Biochemist: What is the starting design, and how does it sit?

The target, a bacterial MmcQ-like protein: MNTQQAKDLCNSFPAAVEALHGPPSNILTYTVGGKHFAWFKTSEPEQWRFSFRATPERFLELTGMPGVKPARFMARYHWVTIVNVRAFPEDYLRELVQWSYERALASLSKTRQRALLAAIQA

The antibody Fv, VH and VL: VH: EVQLVESGGGLVQPGGSLRLSCAASGFTISDYAMHWVRQAPGKGLEWVASIDLNYGNTYYADSVKGRFTISADTSKNTAYLQMNSLRAEDTAVYYCARNLGKYFPLFYFYYWGQGTLVTVSS VL: DIQMTQSPSSLSASVGDRVTITCRASQSSYGSLAWYQQKPGKAPKLLIYSDSLLISGVPSRFSGSRSGTDFTLTISSLQPEDFATYYCQQSSSYPKYYVTFGQGTKVEIK

Structure prediction before any mutation:
């Protein structure tokens, strides 16, 4: 999957919101209900590196793979960074990003979860 | 309302072939992943095959790989399971299922049909 | 491949009881878990997905949780309509796509 396809994946989730942030972060973020589930770096030298949350167990496995690093400043929360999405297995990337989205959804209040779940299941 | 109706089950000899159909209404199958899940009499659930029409991918359980083929005809809004080289252990009720959401690549079987019985015996 | 070991295989309980069903994954590298309810002669019904997310219309007495490779379905106060067989289900796409169910837990009236 290329960078644009990974952006399309993030935007495909119900109620996903894309937002561009300038300095100092220089990131393109994806949220659901205000909770982050993925972002891209938008500036050099790390432009288009892709980050999302993993389980503690998957964090260890993923960061041992070529082209996968602990996310800067977010490693203790089990965020990982894919250096080049084109070099990463596509079906696995879809699974991992979906899981990150689902964890963001699960962190919302039960009232907000029920409202969004009704929209997803419609 | 969403509805799935399986057909094509019956009695067949070992080594025979059978084609199951899953007629969908209330949604467009090209927007979702479609699944086959089977249950042997008195036994648990076993995933058989999946097709993701958005991304054009097919997936099979090891127990059926090379023998079964999942497909769809979007003009008829119908999914199919072609079962070849049938064995006694393939005897089960075969359920068709739709995935929970349009762009959820992790498989959650939300809508189910009534099932169709396949009996493989000499 | 990840195996899901579901326990207990059956249990007897009374209306109003707290019921706990556990699934254990054989490996820690899998994704997320779903829970299904099935009544005799009927198709399964999805209750919970992604460990803890409740399907719309499922009563709030159902809850799911995860601790490492142990997943728990809890029914806080068992009702007459809850006597059924329950299955856990995982899916994973790496290194290949596969889906596995637990063996099932039959919840029977005491």
């Amino acid at each position: 999957m290329n960078t644009q396809q990974a952006k399309d994946l993030c935007n495909s989730f119900p109620a996903a919101v894309e937002a561009l942030h300038g300095p100092p972060s220089n990131i393109l973020t994806y949220t659901v209900g205000g909770k982050h589930f993925a972002w891209f770096k938008t500036s050099e030298p790390e432009q288009w590196r892709f980050s999302f949350r993993a389980t503690p167990e998957r964090f260890l496995e993923l960061t041992g793979m070529p082209g996968v690093k602990p996310a800067r400043f977010m490693a203790r929360y089990h965020w990982v960074t894919i250096v080049n999405v084109r070099a990463f297995p596509e079906d696995y990337l879809r699974e991992l990003v979906q899981w990150s989205y689902e964890r963001a959804l699960a962190s919302l209040s039960k009232t907000r979860q029920r409202a969004l779940l009704a929209a997803i299941q419609a | 309302e969403v509805q799935l109706v399986e057909s094509g089950g019956g009695l067949v000899q070992p080594g025979g072939s059978l084609r199951l159909s899953c007629a969908a209404s209330g949604f467009t199958i090209s927007d979702y992943a479609m699944h086959w899940v089977r249950q042997a009499p008195g036994k648990g659930l076993e995933w058989v095959a999946s097709i993701d029409l958005n991304y054009g991918n097919t997936y099979y359980a090891d127990s059926v790989k090379g023998r079964f083929t999942i497909s769809a005809d979007t003009s008829k809004n119908t999914a199919y399971l072609q079962m070849n080289s049938l064995r006694a252990e393939d005897t089960a009720v075969y359920y068709c299922a739709r995935n929970l959401g349009k762009y959820f690549p992790l498989f959650y079987f939300y809508y189910w049909g009534q099932g169709t019985l396949v009996t493989v015996s000499s | 491949d990840i195996q899901m070991t579901q326990s207990p295989s059956s249990l007897s309980a009374s209306v109003g009881d707290r019921v706990t069903i556990t699934c254990r994954a054989s490996q820690s590298s899998y994704g997320s878990l779903a829970w299904y309810q099935q009544k005799p002669g009927k198709a399964p019904k999805l209750l919970i997905y992604s460990d803890s997310l409740l399907i719309s219309g499922v009563p709030s007495r159902f809850s799911g949780s995860r601790s490492g490779t142990d997943f728990t379905l809890t029914i806080s106060s068992l009702q007459p309509e809850d006597f059924a067989t329950y299955y856990c289900q995982q899916s994973s796409s790496y290194p290949k796509y596969y889906v596995t169910f637990g063996q099932g837990t039959k919840v029977e009236i005491k």

Structural biologist: All structures and binding effects here are computed predictions, not measurements. Numbering runs sequentially along each chain; antibody residues carry VH or VL, and unprefixed residues are the target's. CDR-H3 lies against a helix at R94, E95, Q98 and E102. CDR-L2 meets E102 and R103, CDR-L3 sits near D91, and CDR-L1 reaches E57 and R58.

Biochemist: What happens with VL S50L and VL I55F, in CDR-L2?

Structural biologist: Predicted affinity falls sharply, and no reliable pose emerges. VL S50 hydrogen-bonds to E102 and R103, which a leucine side chain cannot do, while VL I55 rests against Q121. Either mutation could be responsible.

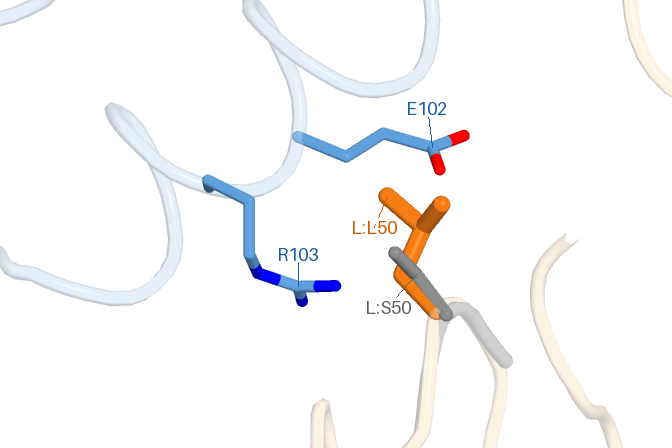
VL S50L near E102 and R103, overlaid on the earlier pose, with the old side chain gray, the new orange and target residues blue. Dashes in these pictures mark polar contacts in a single prediction; the text follows the consensus of the predictions, so the two can differ.

Biochemist: And VH F104L in CDR-H3, with VL S93P in CDR-L3?

Structural biologist: This mutant underperforms badly in silico and cannot be placed with confidence. Leucine may underfill the phenylalanine's site among F13, P14, Q98, Y101 and I120. Proline lacks the hydroxyl and backbone NH available to VL S93, which hydrogen-bonds to D91 and E95.

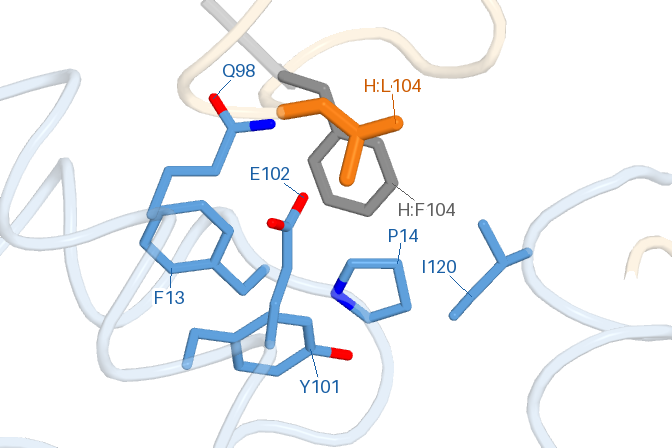
VH F104L near F13, Q98 and I120, overlaid on the earlier pose.

Biochemist: What about VH P105A with VL Y30A?

Structural biologist: The modelled interface improves, making this the working design. In CDR-H3, alanine touches R94 and E95, where proline touched R94 and Q98. In CDR-L1, VL A30 loses the tyrosine's backbone hydrogen bond to R58, and the VL R66 salt bridge to E57 also goes. These contacts don't explain the gain.

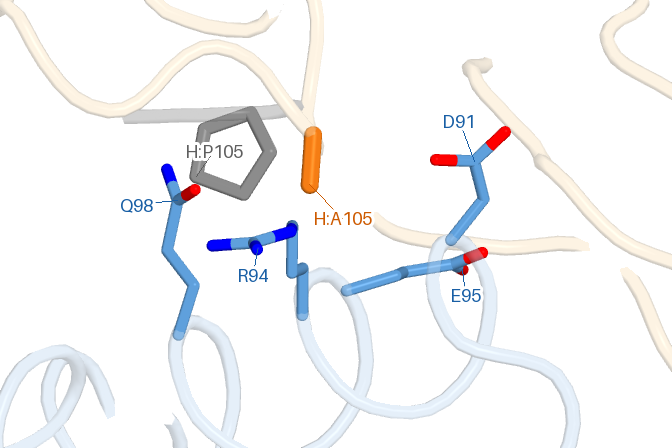
VH P105A beside R94, E95 and Q98.

Biochemist: Next, VH A105N with VL S93H?

Structural biologist: The pair is predicted to weaken binding. Asparagine gains a backbone hydrogen bond to Q98 but leaves E95. Histidine keeps the backbone bond to E95 yet loses serine's other hydrogen bonds to D91 and E95, suggesting a small hydroxyl fits those acidic residues better.

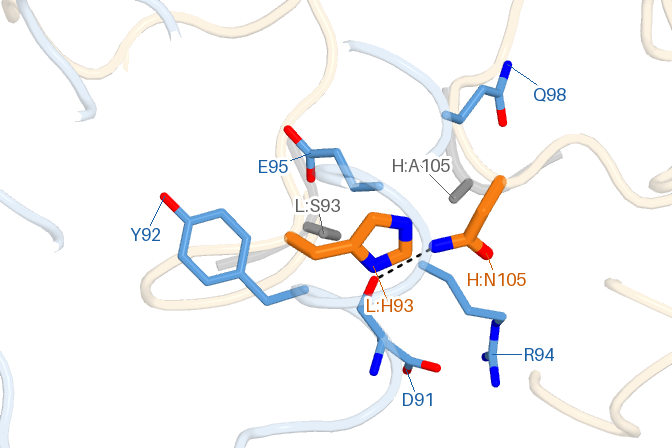
VL S93H and VH A105N near D91, E95 and Q98.

Biochemist: How do VL L53I and VL Y94A fare?

Structural biologist: Predicted affinity falls. In CDR-L2, isoleucine keeps leucine's contacts with E102, L105 and A106, adding L117. In CDR-L3, alanine still touches Y92 but loses the tyrosine's packing against P89, the likelier cost.

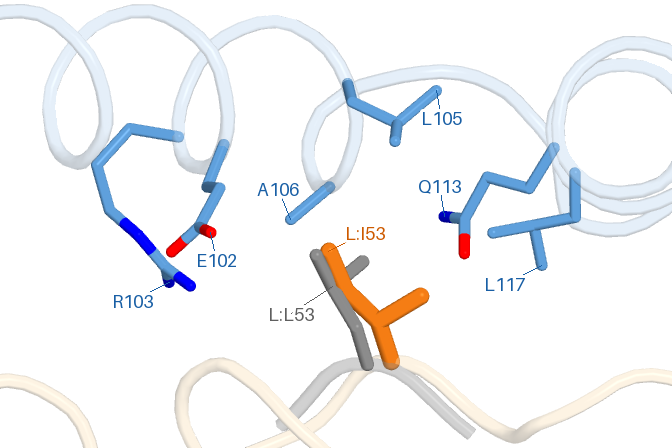
VL L53I beside L105, A106 and L117.

Biochemist: And VH G101R with VL D51F?

Structural biologist: The mutant underperforms heavily in silico, with no dependable pose. VH G101, in CDR-H3, only grazes I120, but arginine may not fit there. Phenylalanine also removes the charge behind the VL D51 salt bridge to R103.

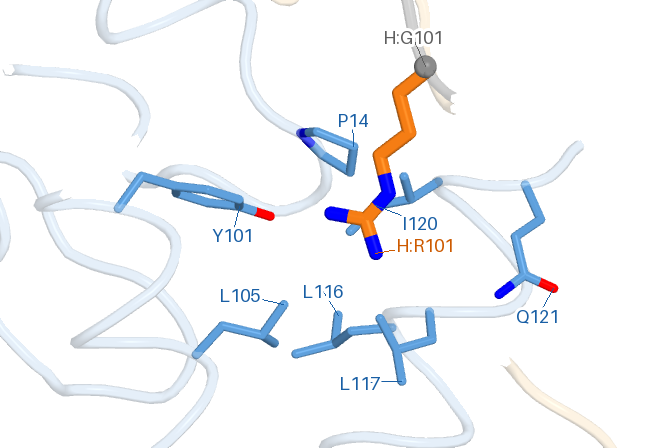
VH G101R near L117 and I120, overlaid on the earlier pose.

Biochemist: What does VH L106I do alone?

Structural biologist: It is predicted to strengthen binding and joins the working design. Like leucine, this CDR-H3 isoleucine nestles against E95, Q98 and W99, and it restores a backbone hydrogen bond to Q98 seen at the start. Branching nearer the backbone may steady the loop.

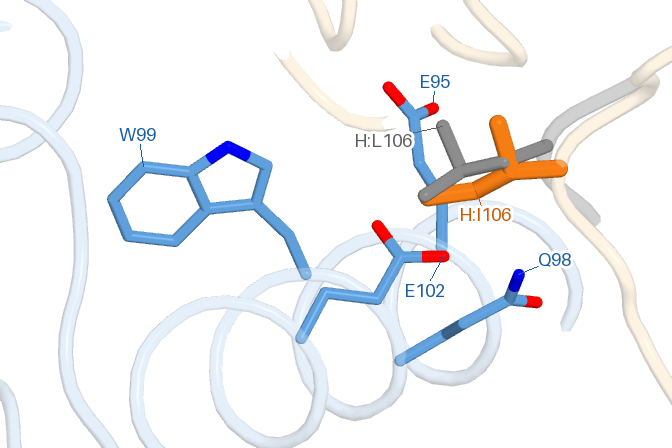
VH L106I beside E95, Q98 and W99.

Biochemist: How about VH F104T with VL S56Y?

Structural biologist: The modelled interface deteriorates. Threonine hardly reaches Q98 and abandons F13 and I120, probably too small to replace the ring. The CDR-L2 tyrosine keeps serine's backbone bond to Q121 and adds contact with R114, apparently without compensating.

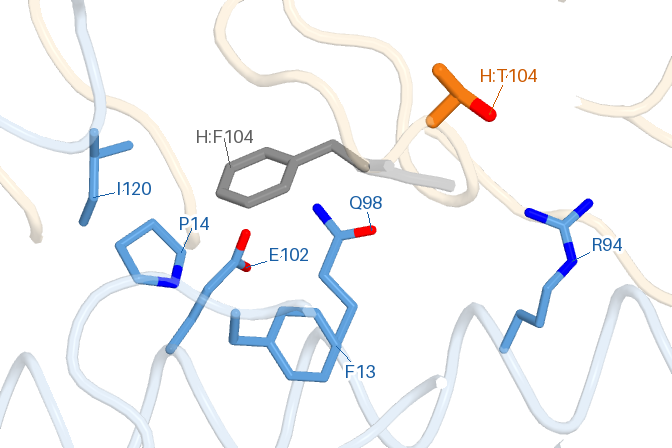
VH F104T near F13, Q98 and I120.

Biochemist: And VH N57S with VH I106R?

Structural biologist: Predicted affinity drops steeply. Arginine keeps the Q98 backbone bond and forms a salt bridge with E95, but leaves W99 and approaches the like-charged R58, which may repel it. In CDR-H2, serine loses only the asparagine's glancing contact with D91.

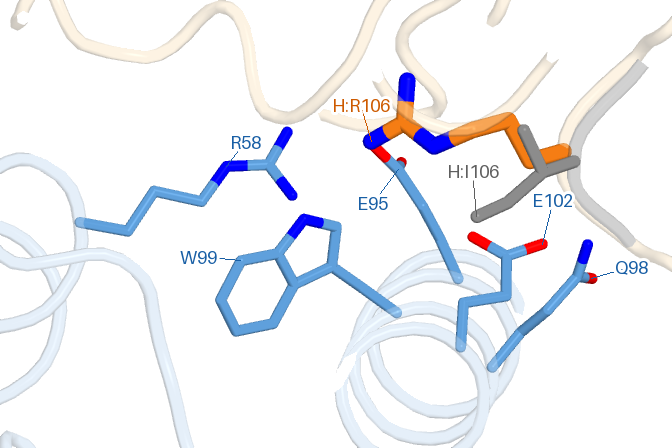
VH I106R near R58, E95 and W99.

Biochemist: What comes of VH Y108K with VL S29R?

Structural biologist: This mutant underperforms in silico. The CDR-L1 arginine retains the backbone bond to R58 and adds a salt bridge to E61. But in CDR-H3, the tyrosine's packing and hydrogen bond with E102 vanish, and lysine finds no lasting partner. Opposite charge alone seems insufficient there.

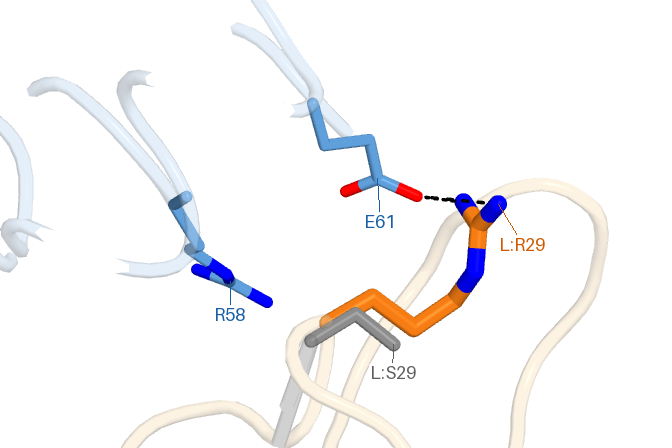
VL S29R beside R58 and E61.

Biochemist: And VH Y108F with VL S50A?

Structural biologist: The modelled interface deteriorates severely, and the pose shifts. Each mutation removes a hydroxyl from a residue hydrogen-bonded to E102. Neither replacement holds a stable contact, and the VL D51 salt bridge to R103 disappears. The hydroxyls probably help anchor the antibody, though their shares cannot be separated.

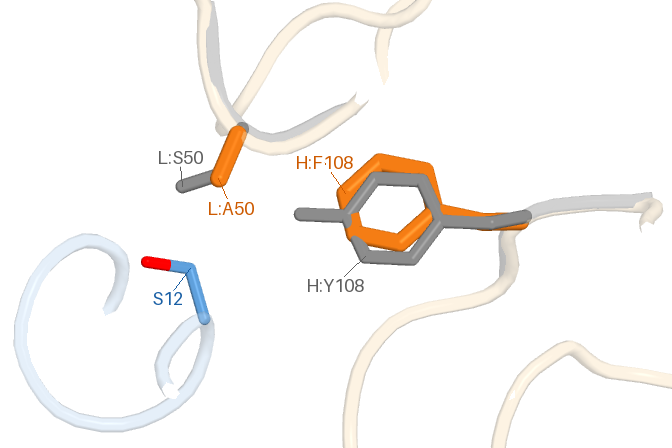
VL S50A and VH Y108F with target S12, the earlier binder overlaid on the new pose.

Biochemist: What about VH I106F with VL L54A?

Structural biologist: Together they are predicted to weaken binding. Phenylalanine still touches E95, Q98 and W99 but loses the Q98 backbone bond, and VH F104 leaves Q98 and I120. The larger ring may displace the loop. VL position 54, in CDR-L2, merely brushes L117 either way.

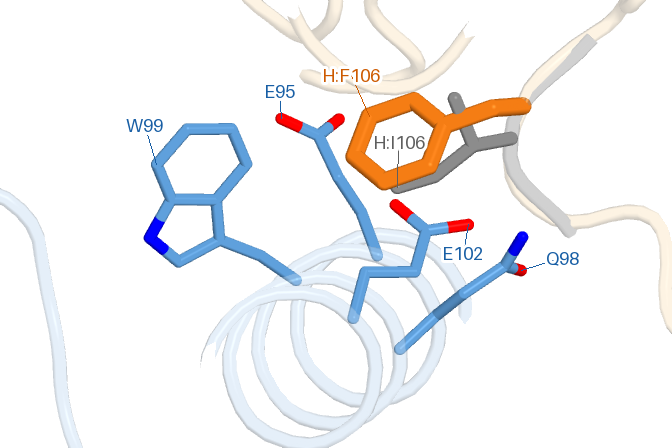
VH I106F beside E95, Q98 and W99.

Biochemist: How do VL D51E and VL I55N do?

Structural biologist: The mutant outperforms the working design in silico and replaces it. The longer glutamate keeps the R103 salt bridge while reaching W99 for packing and a hydrogen bond. Asparagine hydrogen-bonds to Q121, which isoleucine only leaned against, although VL S56 loses its bond there. Either mutation, or both, could help.

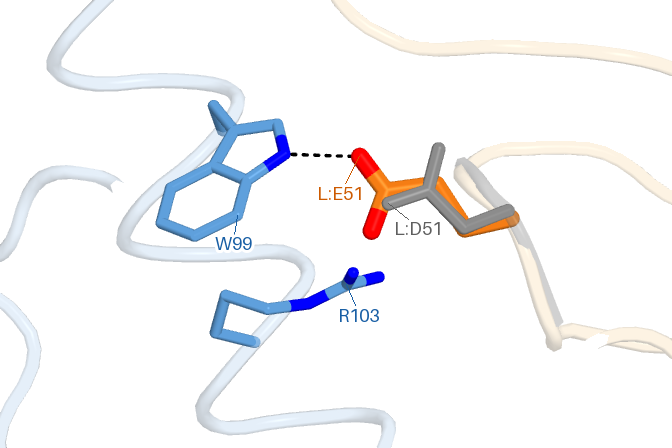
VL D51E beside W99 and R103.

Biochemist: And VL L54Q alone?

Structural biologist: Predicted affinity is essentially unchanged, so the working design keeps leucine. Leucine skims L117, and glutamine skims both R114 and L117, consistent with a peripheral position.

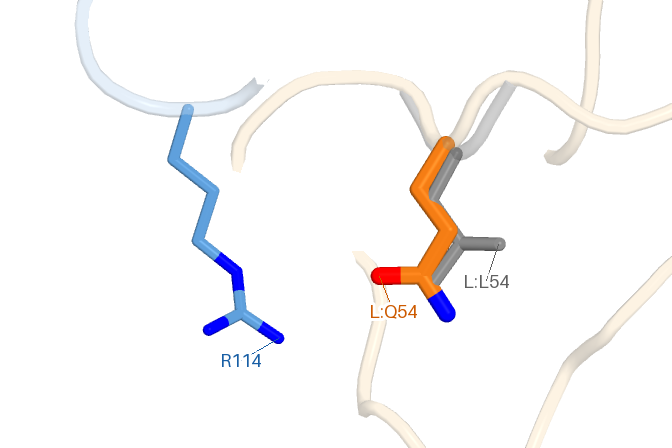
VL L54Q near R114.

Biochemist: What happens with VL L53T and VL Y94L?

Structural biologist: Predicted binding weakens greatly. Leucine at VL 53 lay against L105, A106 and Q113, whereas threonine scarcely touches A106. VL L94 keeps Y92 but loses P89, and VL E51 loses its bonds to W99 and R103. Reduced nonpolar packing may loosen the light chain's hold.

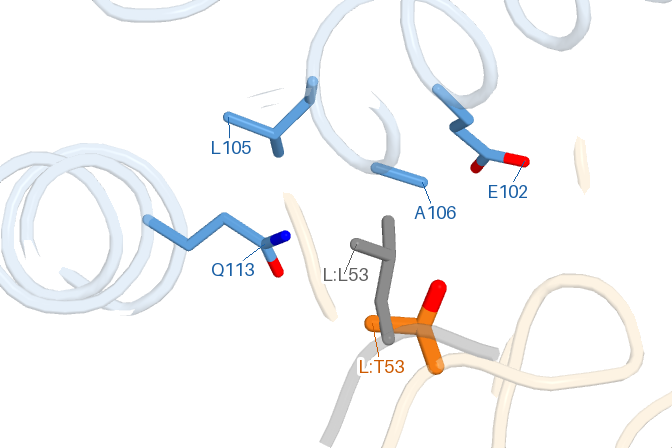
VL L53T near L105, A106 and Q113.

Biochemist: And VH L100E with VL A30R?

Structural biologist: Predicted affinity plunges, leaving no trustworthy pose. Glutamate puts a charge where the CDR-H3 leucine packed against I120 and Q121. Arginine replaces an alanine just grazing R58, so repulsion is also possible.

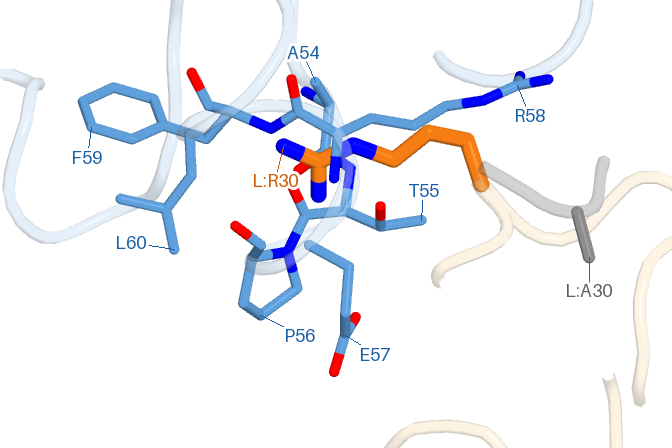
VL A30R near E57 and R58, overlaid on the earlier pose.

Biochemist: Which design comes out best overall?

Structural biologist: The one carrying VH P105A, VH L106I, VL Y30A, VL D51E and VL I55N. It far outperforms the start in silico, with a confidently modelled interface.

Its sequence: VH: EVQLVESGGGLVQPGGSLRLSCAASGFTISDYAMHWVRQAPGKGLEWVASIDLNYGNTYYADSVKGRFTISADTSKNTAYLQMNSLRAEDTAVYYCARNLGKYFAIFYFYYWGQGTLVTVSS VL: DIQMTQSPSSLSASVGDRVTITCRASQSSAGSLAWYQQKPGKAPKLLIYSESLLNSGVPSRFSGSRSGTDFTLTISSLQPEDFATYYCQQSSSYPKYYVTFGQGTKVEIK

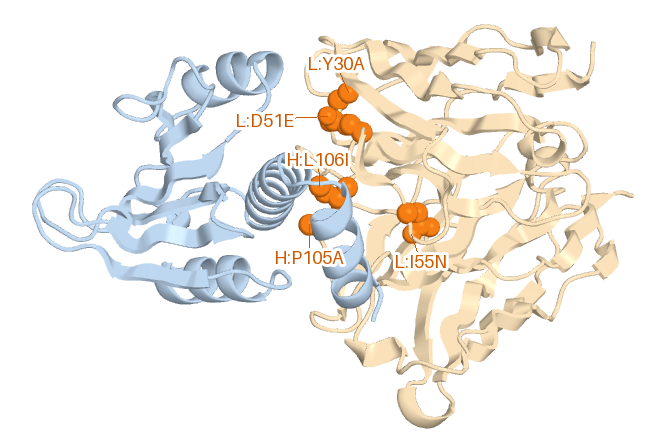
The final complex, target pale blue and binder pale orange, with side chains that differ from the start as orange spheres.

Biochemist: So what does this target want from a binder?

Structural biologist: The predictions favor a close fit along the helix from D91 to A106, though paired mutations leave most individual preferences inferred. Polar anchors are hydroxyls at VH Y108 and VL S50 for E102, serine at VL 93 for D91 and E95, and glutamate at VL 51 for W99 and R103. Asparagine at VL 55 suits Q121.

For packing, they favor isoleucine at VH 106 against W99, aromatic rings at VH 104 by F13 and I120 and at VL 94 by P89, and leucines at VH 100 by I120 and VL 53 by L105 and A106. Alanine serves at VH 105 and VL 30.

Avoid stripping the hydroxyls, shrinking the rings, putting charge against I120, or placing arginine at VH 106 or VL 30, near R58. A new salt bridge does not by itself ensure higher predicted affinity.